Mutating an antibody Fv against Immunity protein 50

The target was Immunity protein 50 from Jiangella, possibly a single domain of it: MTPHSYAAFPSLHDVYLEDSWVLGVFPAEHEVTFRIEAVLTAAHPHYQPPKPGEQYCYALADLQIRSTAPIDHQLSGARPAVDRSGTSDLGNIDTFRPTGPSTWELRGDWGAVTVQHPHVDLALRGTTP

The starting Fv, with its heavy chain (HC) and light chain (LC) each numbered sequentially, was: VH: EVHLLESGGNLVQPGGSLRLSCAASGFSFRARIMSWVRQAPGKGLEWVSGVSGDGSTTDYADAVKGRFTITRDNSKNTLYLQMNSLRAEDTAIYYCAKLMSRRITGPFSSWGQGTLVTVSS VL: DIQMTQSPSSLSASVGDRVTITCQASQDIDDNLAWYQQKPGKAPELRIYDASTLFTGVPSRFSGSGSGTDFTFTISSLQPEDIATYYCQQYDSLPLTFGPGTKVDIK

Predicted starting complex, target first:
Amino acid sequence: MTPHSYAAFPSLHDVYLEDSWVLGVFPAEHEVTFRIEAVLTAAHPHYQPPKPGEQYCYALADLQIRSTAPIDHQLSGARPAVDRSGTSDLGNIDTFRPTGPSTWELRGDWGAVTVQHPHVDLALRGTTP
Amino acid sequence: EVHLLESGGNLVQPGGSLRLSCAASGFSFRARIMSWVRQAPGKGLEWVSGVSGDGSTTDYADAVKGRFTITRDNSKNTLYLQMNSLRAEDTAIYYCAKLMSRRITGPFSSWGQGTLVTVSS
Amino acid sequence: DIQMTQSPSSLSASVGDRVTITCQASQDIDDNLAWYQQKPGKAPELRIYDASTLFTGVPSRFSGSGSGTDFTFTISSLQPEDIATYYCQQYDSLPLTFGPGTKVDIK
């Protein structure tokens, strides 16, 4: 198993972004926020045993990526999440990896985000249904 | 980059069997619902079967139920379609496709290039 | 099963023309509709989902609209590389079903 490149960010220790579900993407010039159902591994301080029928421990979180440089985002025309029963998703963060000396890229079915010198925070909000 | 590659398509006689494979990369295969979609020569698209990320839920089109079995091996990032009791109307290009969402029903965000199955006496 | 129909079955247009394709579902599917482009000899590619949302990497000349049973796919200015067959697909319920396709050619 190849180590995750994004383990370079302390706030993403013990998180599997590839298995986490994107609920929304909120871009700005110097920040992009991914609202996600984050997969926490057993070593994570907020880990709880998976709910019945679920493979992982999921926690609702905001993944915030900031930069002093303008963030380049090529997002699909994704709307805020709308569902028939209260939930919806835009797929996973398939990759979050370096593409240059100080350049990182996030990619998935929702689009792509390229950021210089990223500062990355994960703010847990609570459990999801 | 998402990549899906089908293999196993061949010429077979009616009543024969084939096993199709689809090798997946560029995404978390274990997280995603996978499907087979087929296209008869010169015809439109027809959904065949789908399987949940953990393999616990499978669904089939009526035309193939009881004859086809969808499976997956998450340790090998591979999707399978076992096709038994093949008929002439099963002749098609078979595409491996990835659902965009964790919903049981959803659009297909990525497709392989397909593998041709010909059932001919 | 939800039946999908498309109009027209084929069309020819000039480069730069606005192209419109329609799709109808046999019952209300909300906005659970996708549009695919299939170039000759190639696999289908997702262009529009949720009736009107442009998939990542898809040129802005493509658009979709509609809800319920009546849906429209539009290419605002047809380009040579847009020669393809276009399929709608509902994903409101299983079995997932596709329209019969609309072949788009250039005059």

All structures and binding outcomes here are computed predictions, and none comes from an assay.

Round 1 mutated HC Ser28 to Tyr, LC Leu54 to Ala and LC Asp92 to Gln. HC Ser28, in CDR-H1, had rested against target Glu18 and hydrogen-bonded to Asp19. LC Leu54, in CDR-L2, had made a backbone hydrogen bond with target Gly77, while LC Asp92 had no lasting contact. The variant was predicted to bind much more weakly than the starting design, which remained the running best. It could not be placed reliably on the target. A bulky ring may not fit where serine met the target's helical residues, though the mutations were not separated.

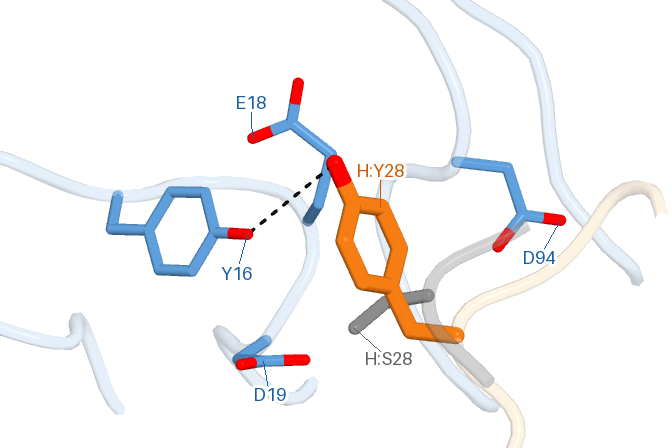
HC Ser28 to Tyr near target Glu18 and Asp19, with the old side chain gray, the new one orange and target residues blue. The close-ups each come from a single predicted structure, whose polar contacts are dashed; the text follows the consensus of the predictions, so the two can differ.

Round 2 changed HC Ala31 to Val and LC Leu54 to Glu. The alanine, in CDR-H1, had touched target Asp19, and the leucine had its backbone bond to target Gly77. The modelled interaction got stronger, and the pair entered the running best. HC Val31 reached target Trp21 as well as Asp19, and LC Glu54 made a backbone hydrogen bond to target Ser76, while HC Ser101 lost its bond to target Asp89. Valine's extra methyl groups plausibly suited the tryptophan ring, but either mutation could have supplied the gain.

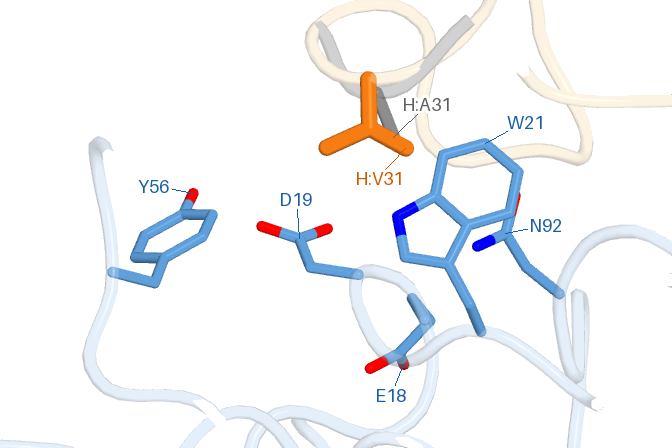
HC Ala31 to Val beside target Asp19 and Trp21.

In round 3, HC Arg30 went to His and HC Arg102 to Trp. HC Arg30 had formed a salt bridge with target Asp19 and a hydrogen bond to Tyr56. HC Arg102, in CDR-H3, had lain against target Trp21 and paired with Glu37 and Asp89. These mutations were predicted to be severely damaging and were dropped. HC His30 still hydrogen-bonded to target Asp19 and Tyr56, and HC Trp102 still met target Trp21 and Asp89, but neither made salt bridges. New contacts nearby, including HC Arg103 pairing with target Asp89, did not compensate. This acidic surface probably needed positive charge at one or both positions.

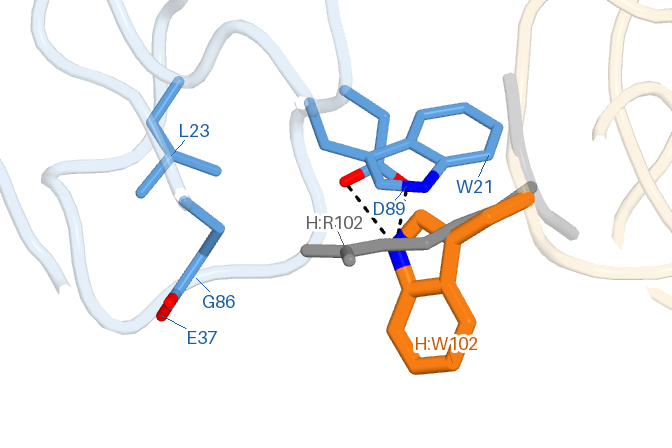
HC Arg102 to Trp among target Trp21, Glu37 and Asp89.

Round 4 combined HC Val31 to Thr, HC Arg32 to Leu and HC Met100 to Tyr. The valine had touched target Asp19 and Trp21, and the methionine target Asp109. HC Arg32, in CDR-H1, had lain against target Trp21, hydrogen-bonded to Asn92 and formed a salt bridge with Asp109. The set was expected to hurt badly and was discarded. No dependable binding arrangement emerged. Leucine offers neither charge nor side-chain hydrogen bonds, making the lost arginine a likely contributor.

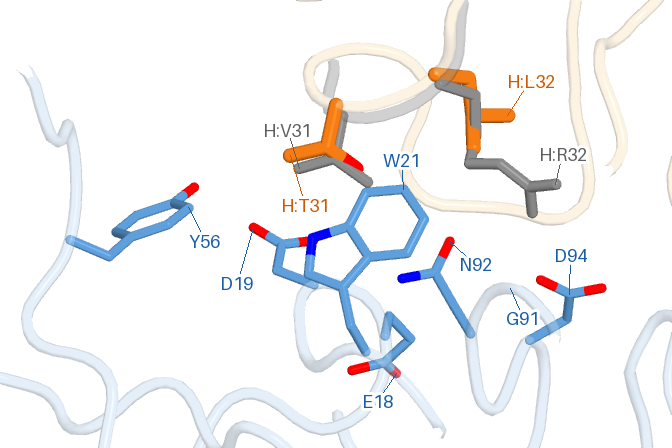
HC Val31 to Thr and HC Arg32 to Leu, overlaid on the earlier design's pose near target Asp19, Trp21 and Asn92.

Round 5 tried HC Val31 to Ser, HC Arg103 to Thr and LC Leu94 to Ser. The valine had contacted target Asp19 and Trp21, the arginine had touched target Thr87, and the leucine had no regular partner. The combination was predicted to be tolerated, without displacing the running best. HC Ser31 kept target Asp19 and traded Trp21 for a hydrogen bond to Asn92, and HC Met100 picked up target Leu90. The other new residues made no persistent contact. HC position 31 apparently accepted either a small polar or a small hydrophobic side chain.

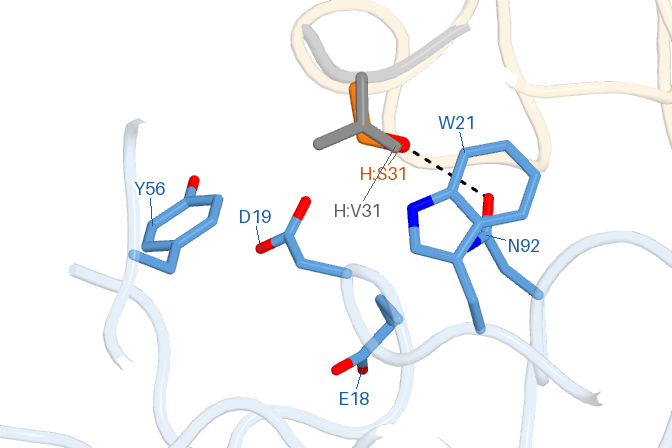
HC Val31 to Ser near target Asp19, Trp21 and Asn92.

Round 6 paired HC Met100 to Tyr with HC Arg102 to Trp, both in CDR-H3. The methionine had rested on target Asp109, and the arginine had engaged target Trp21, Glu37 and Asp89. Predicted binding became far weaker, so neither was kept. The Fv's position on the target was left uncertain. Lost charge and added aromatic bulk were both plausible causes.

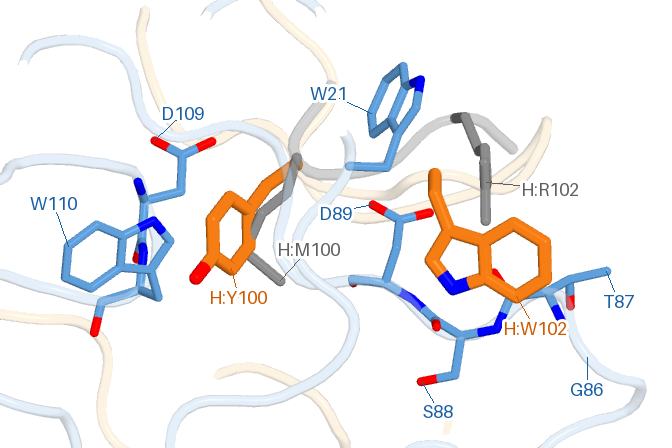
HC Met100 to Tyr and HC Arg102 to Trp, overlaid on the earlier design's pose near target Trp21, Asp89 and Asp109.

Round 7 introduced HC Asp54 to Ser, HC Lys98 to Arg and LC Asp31 to Glu. HC Lys98, in CDR-H3, had formed a salt bridge with target Asp109. HC Asp54 had no consistent contact, and LC Asp31 only grazed target Arg84. This design was predicted to bind more tightly and became the running best. HC Arg98 paired with target Asp94 as well as Asp109, while the other new residues held no stable contact. Arginine's broad guanidinium group can span neighbouring carboxylates, the likeliest explanation, although it was not tested alone.

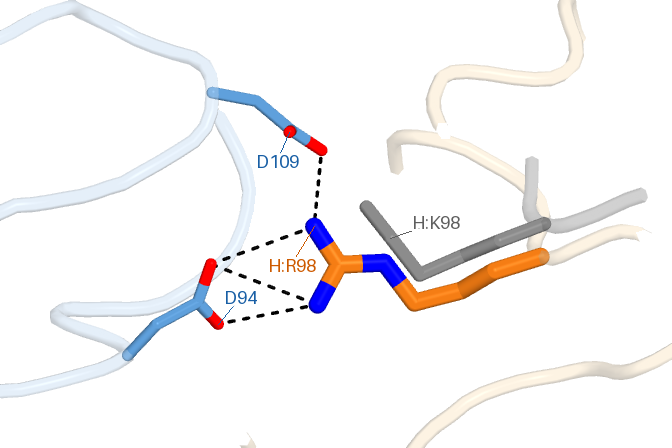
HC Lys98 to Arg with target Asp94 and Asp109.

Round 8 changed HC Ser28 to Leu and LC Tyr49 to Gly. The serine had contacted target Glu18 and Asp19, and the framework tyrosine had brushed target Ser76 and Leu90. The modelled interaction got much weaker, and the running best stood. The prediction did not settle on a binding mode. Leucine could not replace the serine hydroxyl's hydrogen bond, and glycine may also have loosened the framework beside CDR-L2.

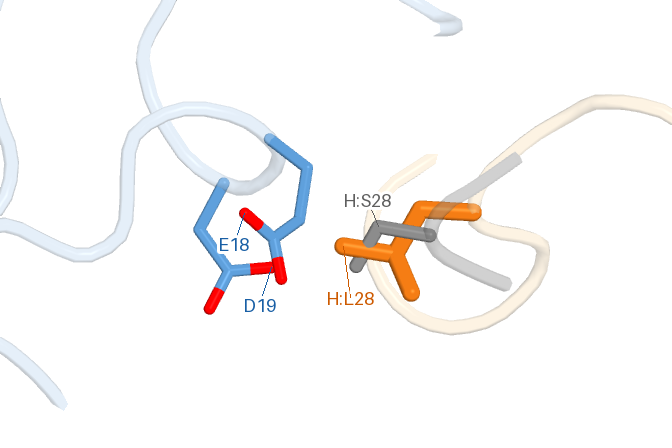
HC Ser28 to Leu next to target Glu18 and Asp19.

In round 9, HC Arg103 became Ala and LC Phe55 became Tyr. The arginine by then had no lasting contact, while the phenylalanine, in CDR-L2, lay against target Asp109. The mutations were predicted to be advantageous and were carried forward. LC Tyr55 kept the ring contact and added a hydrogen bond to target Asp109. HC Ala103 skimmed target Asp89, and LC Thr56 gained contact with target Ser76. A hydroxyl donating to a nearby carboxylate was a reasonable source of the gain, though the alanine may have contributed.

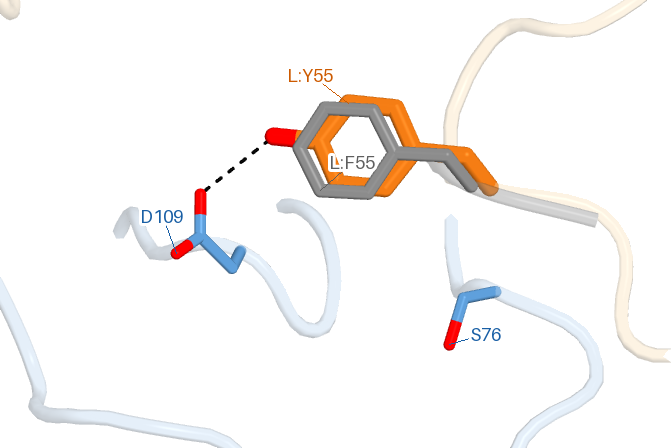
LC Phe55 to Tyr near target Ser76 and Asp109.

Round 10 mutated HC Ser28 to Asn and HC Arg32 to Tyr. The serine had met target Glu18 and Asp19, and the arginine had contacted target Trp21 and Asn92 while pairing with Asp94 and Asp109. A large weakening of binding was predicted, and both were rejected. No trustworthy complex was obtained. The replacements could still form hydrogen bonds, which suggested that polarity was no substitute for serine's size or arginine's charge.

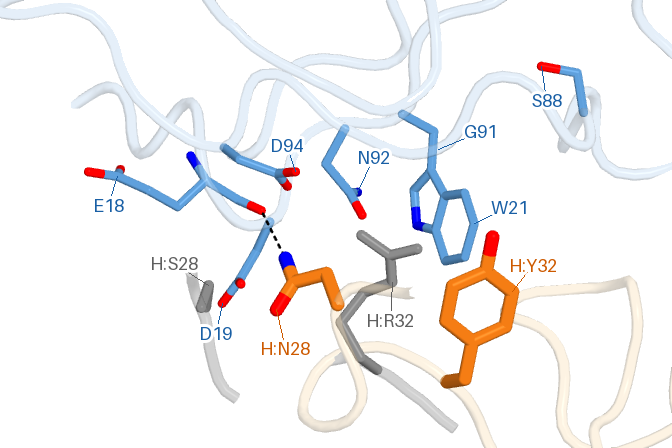
HC Ser28 to Asn and HC Arg32 to Tyr near target Asp19, Trp21, Asn92 and Asp94.

Round 11 made HC Gly26 to Ser, HC Ser54 back to Asp, and LC Tyr49 to Met. The glycine, in CDR-H1, had lightly touched target Asp94 and Thr95, and the tyrosine target Ser76, Ala78 and Leu90. HC Ser54 had no regular partner. Together they were expected to help, and all joined the running best. HC Ser26 kept the same faint contacts, HC Asp54 made none that lasted, and LC Met49 brushed only target Ser76 and Ala78. The contacts did not explain the improvement.

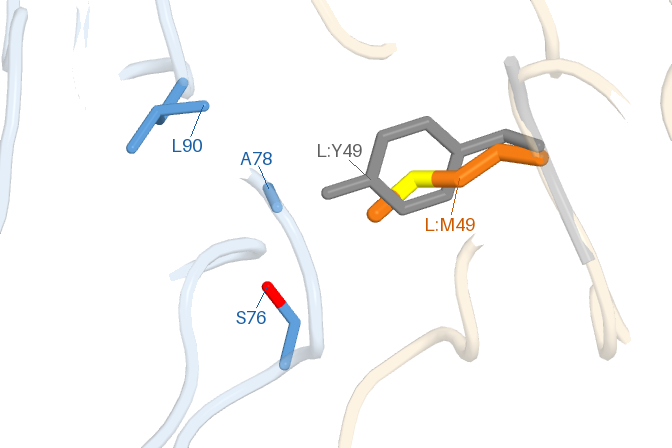
LC Tyr49 to Met near target Ser76, Ala78 and Leu90.

Round 12 tested HC Met100 to Phe and HC Arg102 to Lys. The methionine had touched target Asp109, and the arginine had lain on target Trp21 while pairing with Glu37 and Asp89. The variant was predicted to bind far more weakly and was set aside. HC Phe100 contacted target Leu90 and Asp109, but HC Ser109 no longer nestled against that aspartate. HC Lys102 kept the salt bridge to target Glu37, yet lost the salt bridge and backbone hydrogen bond to Asp89. Charge alone may therefore have been insufficient without arginine's shape, or the new ring may have disturbed the loop.

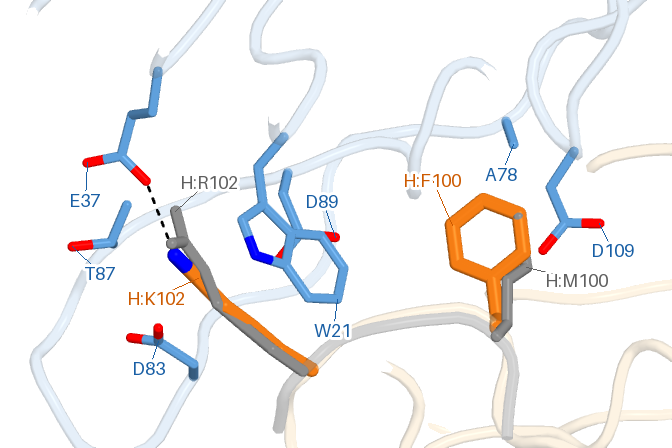
HC Met100 to Phe and HC Arg102 to Lys among target Trp21, Glu37, Asp89 and Asp109.

Round 13 brought HC Arg32 to Pro, HC Arg98 to Tyr and HC Ser109 to Ala. Both arginines had paired with target Asp94 and Asp109, and the serine, in CDR-H3, had hydrogen-bonded to target Asp109. The mutations were predicted to be highly damaging, and none was retained. The Fv had no well-defined placement. Stripping charged and polar partners from those aspartates was the probable cause, and proline may also have distorted CDR-H1.

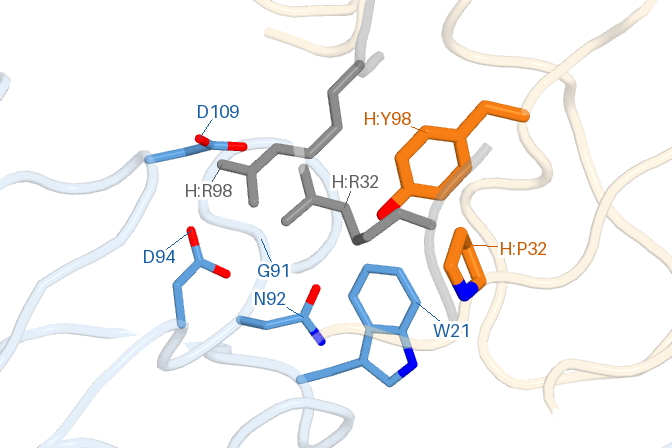
HC Arg32 to Pro and HC Arg98 to Tyr near target Asn92, Asp94 and Asp109.

Round 14 changed the same arginines, HC Arg32 to His and HC Arg98 to Ser, at their salt bridges with target Asp94 and Asp109. The modelled interaction got far weaker, leaving the running best unchanged. Again the binding geometry was unresolved. With HC Ser109 intact and no proline involved, this pointed more directly to the arginines, which short, largely neutral side chains seemed unable to replace.

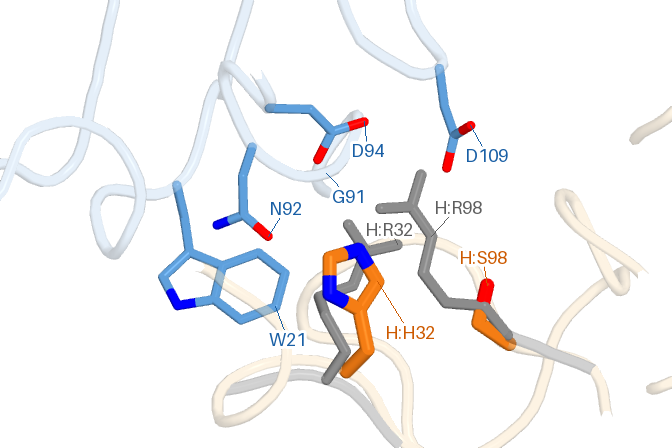
HC Arg32 to His and HC Arg98 to Ser, overlaid on the earlier design's pose near target Asp94 and Asp109.

Round 15 mutated LC Met49 to Asn and LC Thr56 to Tyr. The methionine had grazed target Ser76 and Ala78, and the threonine, in CDR-L2, had rested against target Ser76 and Gly111. Predicted binding was essentially unchanged, and the pair was not adopted. LC Tyr56 spread onto target Leu75, Asp109 and Trp110 while keeping the old contacts, whereas LC Asn49 lost steady touch with the target. Either the wider footprint added little or the asparagine offset it.

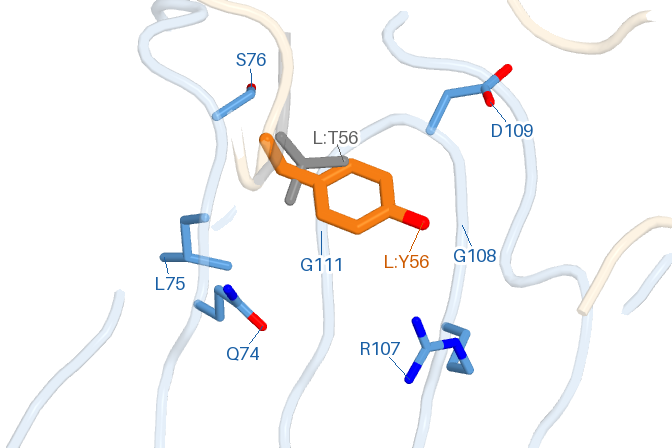
LC Thr56 to Tyr along target Leu75, Ser76, Asp109 and Gly111.

Round 16 combined HC Ser28 to Ala with HC Arg32 to Tyr. The serine had hydrogen-bonded to target Asp19, and the arginine had engaged target Trp21, Asn92, Asp94 and Asp109. This was expected to hurt greatly and was not kept. The model gave no reliable arrangement. Alanine was unlikely to clash, so the lost hydroxyl or the tyrosine, shared with round 10, was the more probable cause.

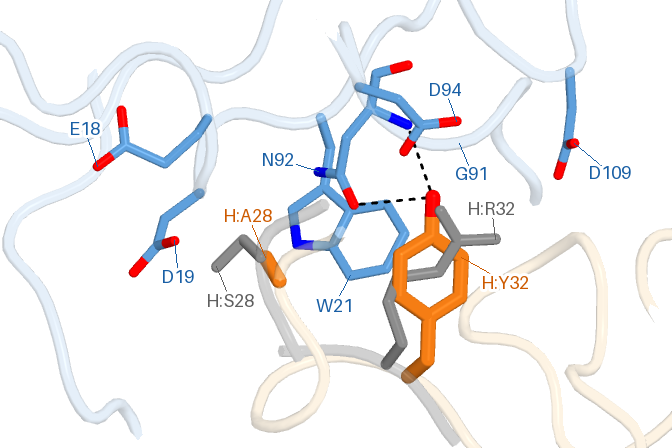
HC Ser28 to Ala and HC Arg32 to Tyr near target Asp19, Trp21, Asp94 and Asp109.

Round 17 made HC Arg30 to Trp, HC Ser109 to Leu and LC Glu54 to Asp. The arginine had bonded with target Asp19 and Tyr56, the serine with target Asp109, and the glutamate, through its backbone, with target Gly77. Much weaker binding was predicted, and the mutations were dropped. The variant could not be positioned with any certainty. Putting hydrophobic bulk in place of polar partners for the target's aspartates probably mattered more than shortening the glutamate.

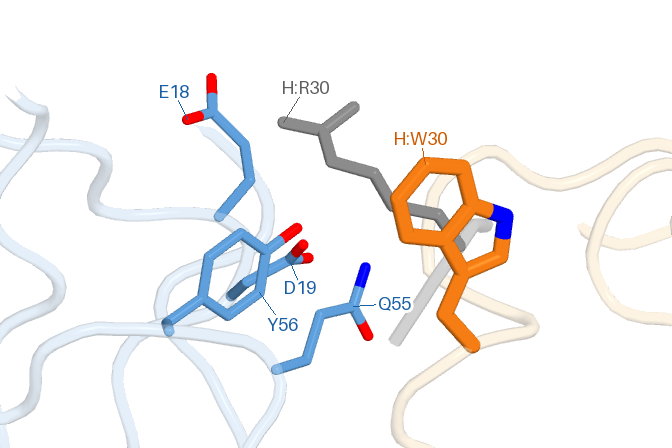
HC Arg30 to Trp near target Asp19 and Tyr56.

The overall best was the round 11 design, predicted to bind far more tightly than the start, with a confidently modelled interface. It carried HC Gly26 to Ser, Ala31 to Val, Lys98 to Arg and Arg103 to Ala, together with LC Asp31 to Glu, Tyr49 to Met, Leu54 to Glu and Phe55 to Tyr.

Its sequence was: VH: EVHLLESGGNLVQPGGSLRLSCAASSFSFRVRIMSWVRQAPGKGLEWVSGVSGDGSTTDYADAVKGRFTITRDNSKNTLYLQMNSLRAEDTAIYYCARLMSRAITGPFSSWGQGTLVTVSS VL: DIQMTQSPSSLSASVGDRVTITCQASQDIDENLAWYQQKPGKAPELRIMDASTEYTGVPSRFSGSGSGTDFTFTISSLQPEDIATYYCQQYDSLPLTFGPGTKVDIK

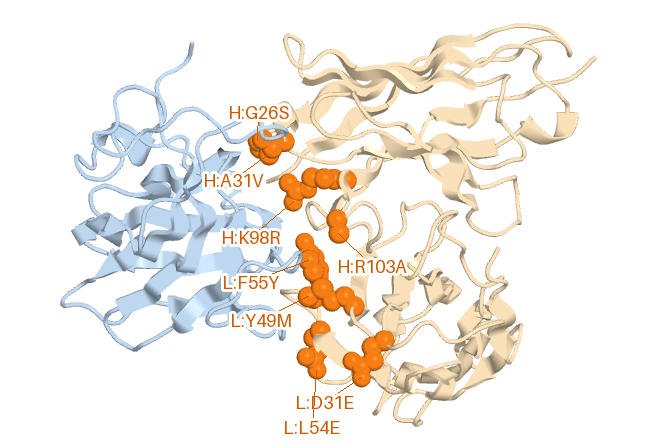
The whole final complex, with the target pale blue, the binder pale orange and side chains that differ from the start as orange spheres.

The predictions favored a binder that met this target's acidic surface with arginines and well-placed hydroxyls. HC Arg32 and Arg98 served target Asp94 and Asp109, HC Arg102 served target Glu37 and Asp89 beside Trp21, and HC Arg30 served target Asp19 and Tyr56. The favored hydroxyls were HC Ser28 at target Asp19, and HC Ser109 and LC Tyr55 at target Asp109. A small side chain such as valine or serine suited HC position 31, flexible methionine suited HC position 100, and CDR-L2 lay along target Ser76 to Ala78, held partly through its backbone.

The predictions disfavored replacing those arginines, even with lysine at HC position 102, as well as changing HC Ser28 or Ser109 or placing an aromatic ring at HC position 100. Because mutations always came in groups, these preferences are inferences, but broader contact never made up for lost salt bridges in the modelled variants.